Scientist: What does the starting design look like on its target, a ribosomal subunit interface protein from Katanobacteria?

The target sequence is: MPKQIQSDNMDLTPSMKVLAEQKLIPLEAHLGDRESAEAEIRVVMNKAHEQDRFQSKVELLVGGKTYFGESVDFSLETSLIKAVDEVDKQYIKEKEKTKDRNWEESRQAKRLSEDELKNNQPDSDITGA

The starting antibody Fv is: VH: QITLKESGPTLVKPTQTLTLTCTFSGFSLSTAGVSVSWIRQPPGKALEWLASINSRGIAYNNPSLKSRLTVTKDTSKNQVVLTMTNMDPVDTATYYCARPAPKYFFGGPYGIWGQGTLVTVSS VL: DIQMTQSPSSLSTSVGDRVTITCRASQDITYLLAWYQQKPGKAPKLLIYAANQLESGVASRFSGSGSGTDFTFTISSLQPEDVATYFCQQNNEAPYTFGQGTKLEIK

A model of the two together, with the target as the first chain:
Amino acid sequence: MPKQIQSDNMDLTPSMKVLAEQKLIPLEAHLGDRESAEAEIRVVMNKAHEQDRFQSKVELLVGGKTYFGESVDFSLETSLIKAVDEVDKQYIKEKEKTKDRNWEESRQAKRLSEDELKNNQPDSDITGA
Amino acid sequence: QITLKESGPTLVKPTQTLTLTCTFSGFSLSTAGVSVSWIRQPPGKALEWLASINSRGIAYNNPSLKSRLTVTKDTSKNQVVLTMTNMDPVDTATYYCARPAPKYFFGGPYGIWGQGTLVTVSS
Amino acid sequence: DIQMTQSPSSLSTSVGDRVTITCRASQDITYLLAWYQQKPGKAPKLLIYAANQLESGVASRFSGSGSGTDFTFTISSLQPEDVATYFCQQNNEAPYTFGQGTKLEIK
């Protein structure tokens, strides 16, 4: 999965990059196999303009949709955890909507398939992007 | 400096297939984490997003044209290719390729555009 | 699909005037909206991203605001070189739709 980890106003150490990758693991775990194959993640870790605060931004692009989280905290780690959690909440909420639609569509498809057997017609190809 | 350039035929007959190529300079498709998009504009009309292909080679097509569009990338040539089948005079437009500016990588606003190529569809 | 409605479709005003163009999304797009300037025979130029962020090298007289569904683009003091057509675009989800454009002219 492509990940871009950057800062606009500080030098990122290897340990900061490892921290970001570790905190992304729960979000990555919520991606299905198909979604993992197309998902892209960006993390931006900045010093906030206020003294001794950090700002973390996390973006997830999957299925042509962007999910975004942002947090400011005294701890870089905490700001990152909260930003990831916001993305995760948005993604799970959207995944639950998709699960409900897919369940409803499966019921409709079962009915259509039964009707098509009566009509004896071939199906068309279906392409997704 | 990052640049994009569209190339392909400028005149196409109805029912023919259009193939356009976007060639990139100043960055590599194999190492850049960006999407590349195709946008068209009929003369005097609004811009219409056609398709994007992400850094992993997954394409997203406009549903209104979905069955007519294929977008692929050729990382060895640093190119993205648009194929559009069954051309019609209403498809006459300037065709652009575009990508996000370097600091906004994913599906984001198009900071870098090609110059565009006018494709006329007529007998 | 998310429809983007731009207003007005055309505008004629004087150098030095404040210009305001609005863009409305048919559903919540958070802040994922861009503004472009296009001059005749040229590709669009990105001016504003993420609703209110100025692109590098763009004059400070350009600004944007809004979130959710209602967005505003402003030129604080119109200059002769600002004669162009302006478009909004949502980047929240595919298809990434554009507004129909606002043609800006000087009296």
């Amino acid at each position: 999965m492509p990940k871009q980890i950057q800062s606009d106003n500080m030098d990122l150490t290897p340990s900061m990059k490892v921290l970001a990758e570790q905190k992304l693991i729960p979000l990555e775990a919520h991606l299905g196999d198909r979604e993992s194959a197309e998902a892209e993640i960006r993390v931006v870790m900045n010093k906030a303009h206020e003294q001794d605060r950090f700002q973390s931004k996390v973006e997830l692009l999957v299925g042509g949709k962007t999910y975004f989280g942002e947090s400011v905290d005294f701890s870089l780690e905490t700001s990152l955890i909260k930003a990831v959690d916001e993305v995760d909440k948005q993604y799970i909420k959207e995944k639950e909507k998709t699960k409900d639609r897919n369940w409803e569509e499966s019921r409709q498809a079962k009915r259509l398939s039964e009707d098509e057997l009566k009509n004896n017609q071939p199906d068309s190809d279906i392409t997704g992007a | 400096q990052i640049t994009l350039k569209e190339s392909g035929p400028t005149l196409v007959k109805p029912t023919q297939t259009l193939t356009l190529t976007c060639t990139f300079s100043g960055f590599s498709l194999s190492t850049a984490g960006v999407s590349v998009s195709w946008i068209r504009q009929p003369p005097g009309k609004a811009l219409e997003w056609l398709a994007s292909i992400n850094s992993r080679g997954i394409a997203y097509n406009n549903p209104s044209l979905k069955s007519r569009l294929t977008v692929t990338k050729d990382t060895s040539k640093n190119q993205v290719v648009l194929t559009m089948t069954n051309m019609d005079p209403v498809d006459t437009a300037t065709y652009y390729c575009a990508r996000p500016a370097p600091k906004y990588f994913f599906g984001g606003p198009y900071g870098i555009w090609g110059q565009g190529t006018l494709v006329t569809v007529s007998s | 699909d998310i429809q983007m409605t731009q207003s007005p479709s055309s505008l004629s005003t004087s150098v030095g005037d404040r210009v305001t163009i609005t863009c409305r999304a048919s559903q919540d797009i958070t802040y994922l909206l861009a503004w472009y300037q296009q001059k005749p025979g040229k590709a669009p130029k990105l001016l504003i991203y993420a609703a209110n962020q100025l692109e590098s090298g763009v004059a400070s007289r350009f600004s944007g605001s809004g979130s959710g569904t209602d967005f505003t683009f402003t030129i604080s003091s119109l200059q002769p070189e600002d004669v162009a057509t302006y478009f909004c675009q949502q980047n929240n989800e595919a298809p990434y739709t554009f507004g129909q454009g606002t043609k800006l002219e000087i009296k």

Colleague: All structures and binding outcomes here are predictions, with no measurements behind them. Numbering is sequential along each chain. In heavy CDR-H2, Asn54, Ser55, Arg56, Ile58 and Tyr60 gather around target Ser36 to Glu40. In CDR-H3, Phe105 lies against target Gln4 and Arg42, and Phe106 covers target Glu40, Ile41, Arg42 and Leu61. The light chain meets target Gly64 to Thr66 through CDR-L3, and Thr66 and Phe68 through CDR-L1. Each trial starts from the best design so far, the template.

Scientist: What do light E93D and A94I do in CDR-L3?

Colleague: Predicted binding is improved, and this becomes the template. The shorter Asp93 still touches target Lys65 but loses the salt bridge, while Ile94 rests on target Gly64 without alanine's backbone hydrogen bond. Heavy Tyr60 gains a bond to the backbone of target Glu38. These mixed changes don't readily explain the improvement.

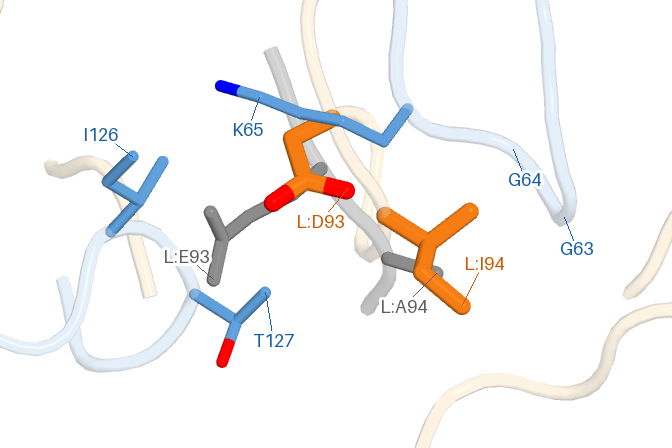
Light E93D and A94I near target Gly64 and Lys65, with old side chains gray, new ones orange and target residues blue. Each close-up shows one of several predicted models, with close polar atoms joined by dashes; the discussion ignores those that don't recur across predictions.

Scientist: How about heavy Y60R with light D93T?

Colleague: That ranks lower. Arg60 keeps the bond to target Glu38, trades contact with Gly63 for Leu61, and forms a salt bridge with Glu40. Thr93 only grazes target Lys65. The binder shifts, costing heavy Arg56 and Ile58 contacts along target Ser36 to Glu38, which may outweigh the new charge pair.

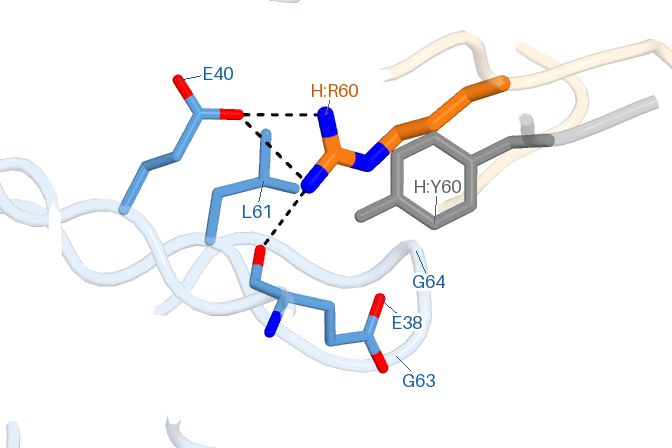
Heavy Y60R among target Glu38, Glu40, Leu61 and Gly63.

Scientist: And heavy Y104D with F106Y, in CDR-H3?

Colleague: The pair is expected to hurt. Tyr104's packing against target Arg42 gives way to a backbone hydrogen bond from Asp104. In a shifted pose, Tyr106 keeps target Gln4 and Glu40 and bonds to Glu59, but leaves Ile41 and Arg42. Aromatic cover over that arginine may be worth more than the new polar contacts.

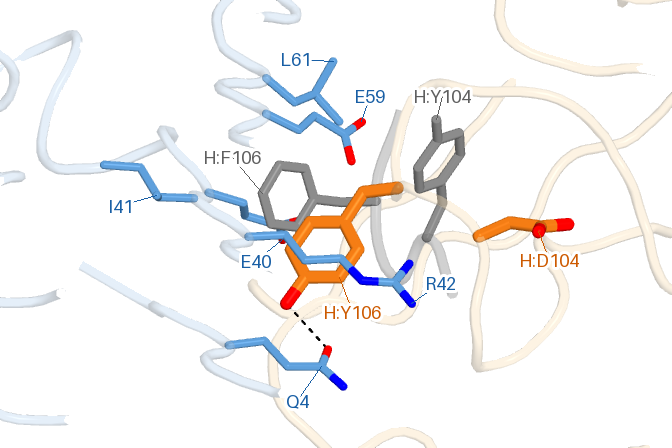
Heavy F106Y and Y104D near target Gln4, Glu40, Arg42 and Glu59, with the old binder laid onto the new pose.

Scientist: What happens with heavy Y60N and light Y96S?

Colleague: The variant is predicted to bind far more weakly, and it can't be placed reliably. In the template, heavy Tyr60 bonds to target Glu38 and touches Gly63, while light Tyr96 lies on target Gly64 and bonds to its backbone. Glycines leave the backbone exposed to broad rings, and smaller side chains probably can't fill that space.

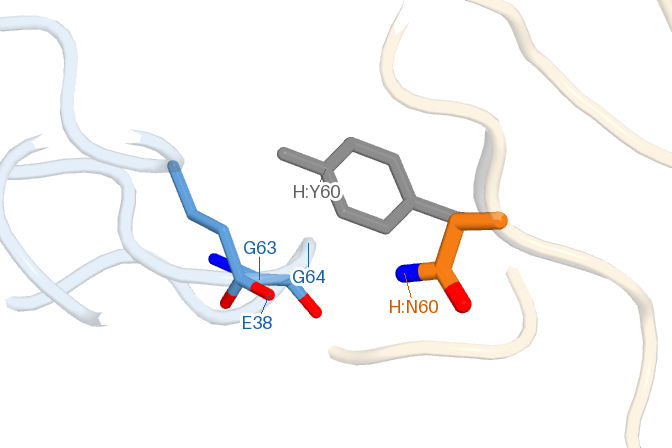
Heavy Y60N near target Glu38, Gly63 and Gly64, with the variant laid onto the template's pose.

Scientist: Where does heavy K103R with light N92D land?

Colleague: It ranks below the template. Lys103 in CDR-H3 has a salt bridge to target Asp8 and a backbone bond to Gln4, whereas Arg103 merely touches Asp8. Light Asp92 keeps its backbone bond to target Thr66 and adds a salt bridge to Lys65. But the pose moves, and heavy Tyr104 and Phe105 also lose contacts, so a loosened CDR-H3 may be the cause.

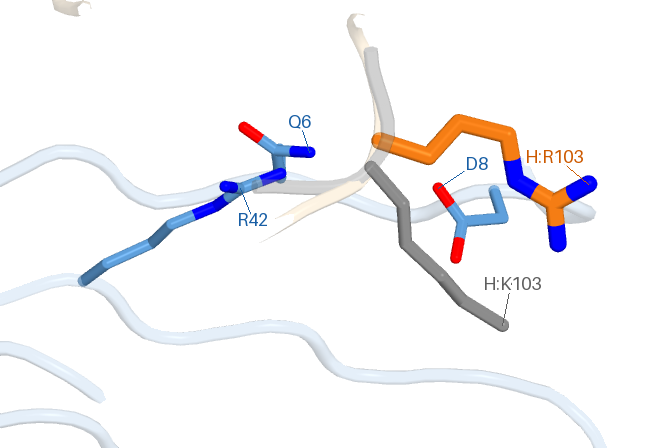
Heavy K103R near target Gln6, Asp8 and Arg42, with the old binder laid onto the new pose.

Scientist: What about heavy G107Y and light D93I?

Colleague: Predicted binding is sharply reduced, with no dependable pose. Gly107 in CDR-H3 just brushes target Arg42 and Leu61, so a tyrosine might crowd them. Ile93 also removes a negative charge beside target Lys65. Either mutation could be responsible.

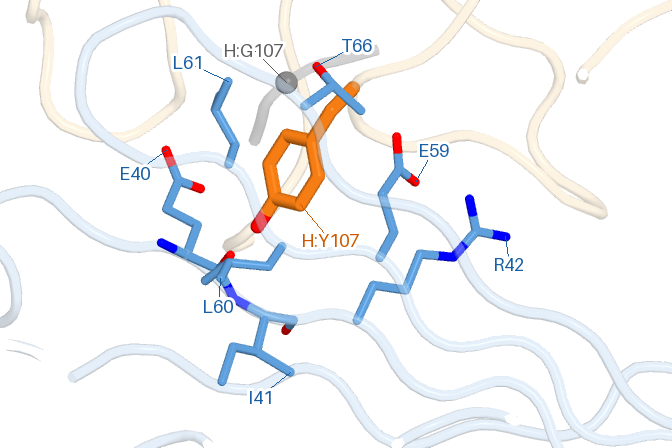
Heavy G107Y near target Arg42, Glu59, Leu61 and Thr66.

Scientist: And heavy Y60N, this time with light D93Q?

Colleague: That is expected to be a much weaker binder. Asn60 has no lasting hold where tyrosine meets target Glu38 and Gly63, though Gln93 still touches target Lys65. As the binder shifts, light Ile94 gains a hydrogen bond to target Gly64 and light Tyr96 loses one. Both Y60N trials point toward keeping the tyrosine, but neither isolates it.

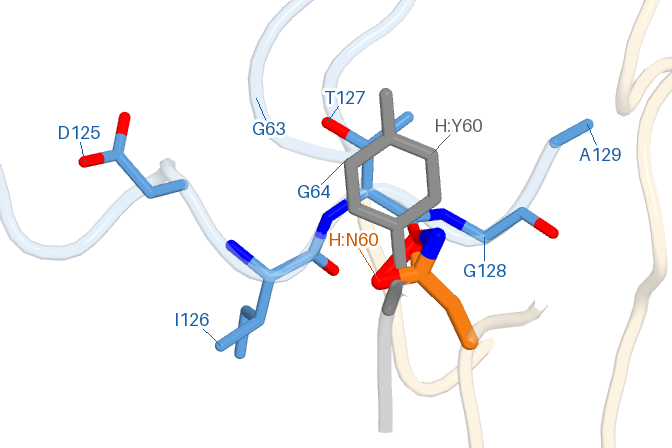
Heavy Y60N near target Gly63, Gly64 and Asp125 to Ala129.

Scientist: How do heavy S55L and light Q27Y fare?

Colleague: They rank lower. Ser55 skims target Pro2 and Glu40, while Leu55 makes no stable contact, and neither residue at light 27 in CDR-L1 does. The pose shifts, adding contacts at target Glu59 and Thr66 but breaking heavy-chain hydrogen bonds to Ser36, Glu38 and Gln4. The effect seems indirect.

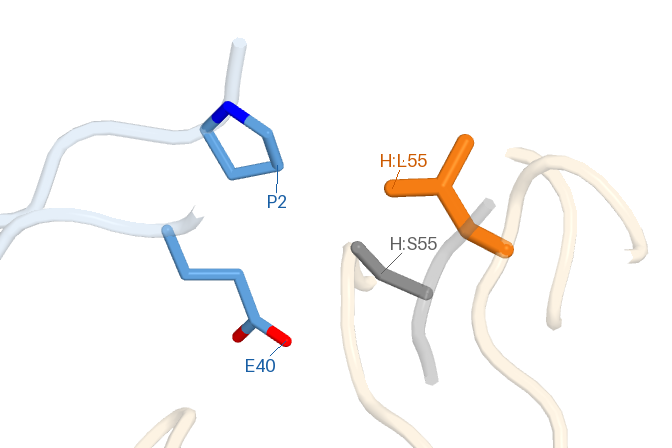
Heavy S55L beside target Pro2 and Glu40.

Scientist: What comes of heavy F106R with G107K?

Colleague: The design is predicted to bind more weakly. Phe106 spans target Gln4, Glu40, Ile41 and Arg42, but Arg106 retains only Glu40. Lys107 reaches target Leu61 and bonds to Thr66, which apparently doesn't make up for the ring's broad packing.

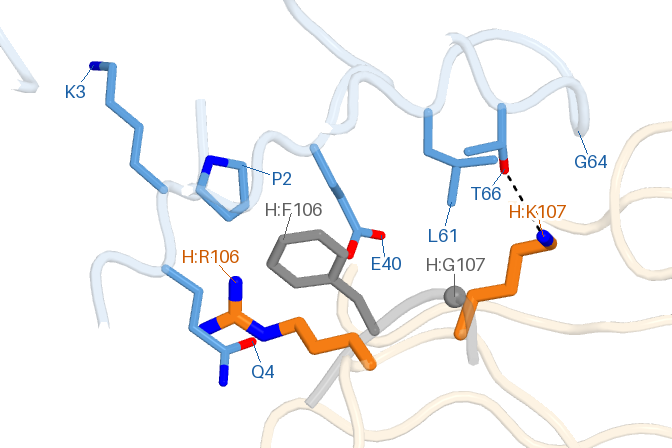
Heavy F106R and G107K near target Gln4, Glu40, Leu61 and Thr66.

Scientist: And heavy R56F with light D93E?

Colleague: This ranks far lower, and its placement is uncertain. Arg56 lies against target Pro2 and Ala37 and bonds to the backbone of Ser36, which a phenylalanine side chain cannot do. Since Glu93 restores a starting residue, R56F is the likelier cause, though that is an inference.

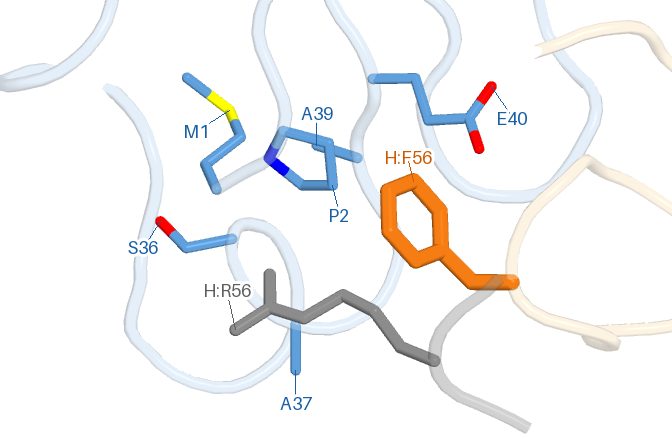
Heavy R56F near target Pro2, Ser36, Ala37 and Ala39.

Scientist: What if light D93E comes with heavy I58T instead?

Colleague: That is expected to hurt greatly, and again no trustworthy pose emerges. Ile58 rests against target Glu38, and the smaller, more polar threonine may cover it poorly. Yet both trials lengthen light Asp93 beside target Lys65, so glutamate may itself fit badly in this template.

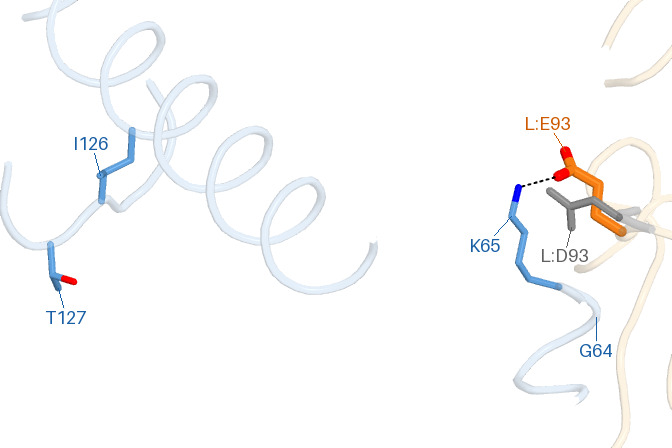
Light D93E near target Gly64 and Lys65.

Scientist: How does the trial of light Y31K and I94A turn out?

Colleague: Predicted binding is reduced. Tyr31 lies against target Lys57 and Phe68 and bonds to Glu59; in a shifted pose, Lys31 exchanges all that for a salt bridge to Glu70. Ala94 recovers its backbone bond to target Gly64 but lacks isoleucine's packing. Lost nonpolar contact at either site could explain the drop.

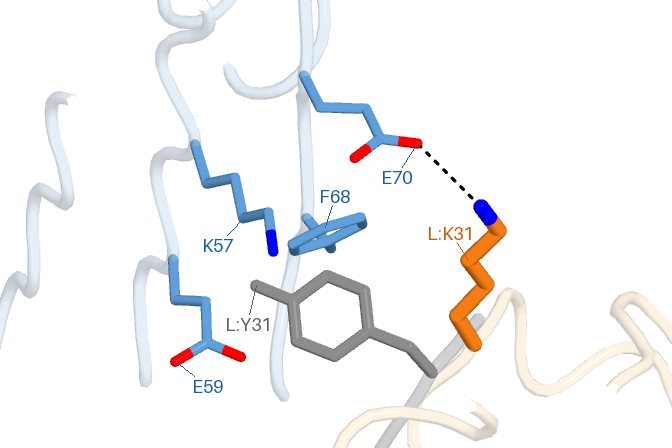
Light Y31K among target Lys57, Glu59, Phe68 and Glu70.

Scientist: What about light L32R with D93S?

Colleague: The result is expected to be a far weaker binder, with no clear pose to inspect. Leu32 sits against target Thr66, where a long, charged arginine may not fit. Ser93 also gives up the acidic group next to target Lys65.

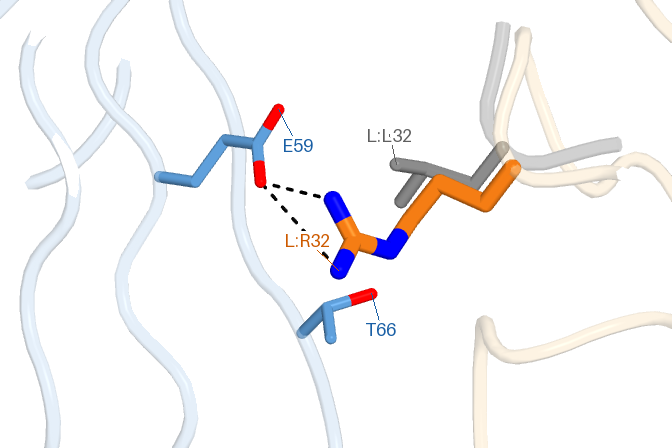
Light L32R near target Glu59 and Thr66.

Scientist: And heavy F106K with light Y96N?

Colleague: It ranks much lower and can't be positioned with confidence. Phe106's ring over target Glu40 to Arg42 is gone, as is Tyr96's on target Gly64. Lysine and asparagine probably can't replace those flat surfaces.

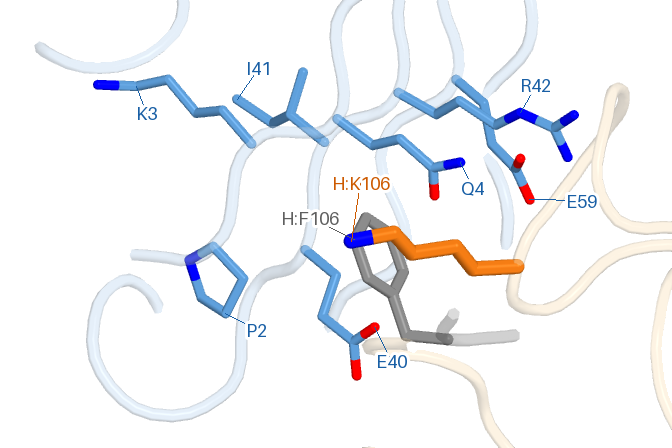
Heavy F106K near target Gln4, Glu40, Ile41 and Arg42.

Scientist: What do heavy G57D and F105M do?

Colleague: This variant is predicted to bind more tightly, and it becomes the template. Met105 keeps the backbone bond to target Gln4 and adds packing there, perhaps because it is more flexible. Asp57 in CDR-H2, like the glycine, has no persistent target contact, but nearby Asn54 and Ser55 gain contacts around target Glu38 and Glu40. Heavy Tyr60 loses its bond to Glu38's backbone, and light Tyr31 its bond to target Glu59. Neither mutation can be credited alone.

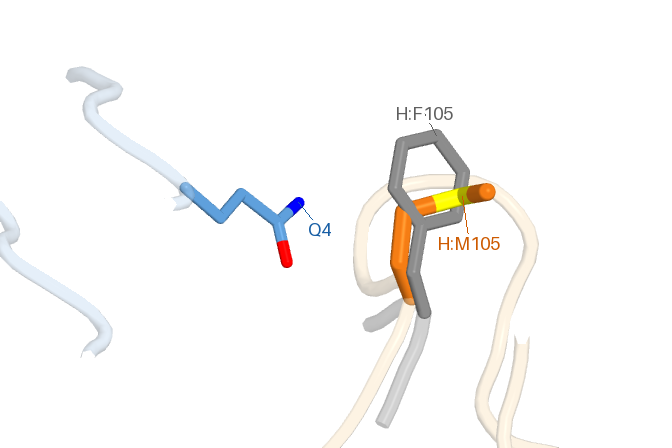
Heavy F105M beside target Gln4.

Scientist: Which design is best overall?

Colleague: The one carrying light E93D and A94I with heavy G57D and F105M. It ranks far higher than the start, and its interface is predicted with moderate confidence.

Its sequence is: VH: QITLKESGPTLVKPTQTLTLTCTFSGFSLSTAGVSVSWIRQPPGKALEWLASINSRDIAYNNPSLKSRLTVTKDTSKNQVVLTMTNMDPVDTATYYCARPAPKYMFGGPYGIWGQGTLVTVSS VL: DIQMTQSPSSLSTSVGDRVTITCRASQDITYLLAWYQQKPGKAPKLLIYAANQLESGVASRFSGSGSGTDFTFTISSLQPEDVATYFCQQNNDIPYTFGQGTKLEIK

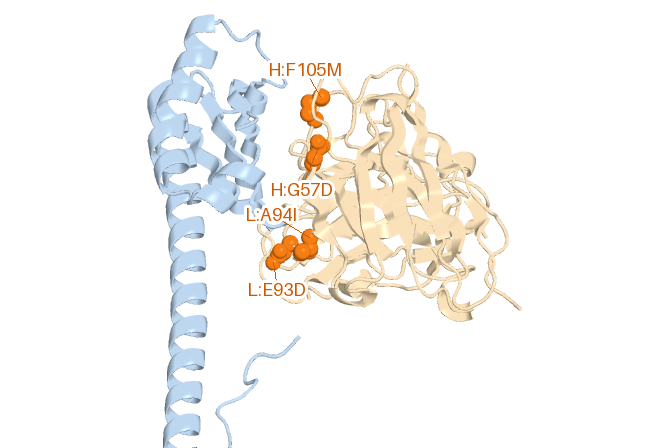
The whole final complex, with the target pale blue, the binder pale orange and side chains that differ from the start as orange spheres.

Scientist: So what does this target want from a binder?

Colleague: The predictions favor close packing and hydrogen bonds to its backbone, though paired mutations leave each position's role inferred. Around target Ser36 to Glu40, they favor a small polar heavy Ser55, a hydrogen-bonding Arg56, a nonpolar Ile58 and an aromatic Tyr60, with Asp57 alongside. In CDR-H3, they favor Lys103 by target Asp8, Met105 on target Gln4, the rings of Tyr104 and Phe106 over target Arg42, and a small Gly107.

Along target Gly64 to Phe68, they favor aromatic light Tyr31 and Tyr96, nonpolar Leu32 and Ile94, a backbone bond from Asn92, and a short acidic Asp93. They argue against swapping those rings for small or charged side chains, and against adding a salt bridge at the expense of existing packing and backbone bonds.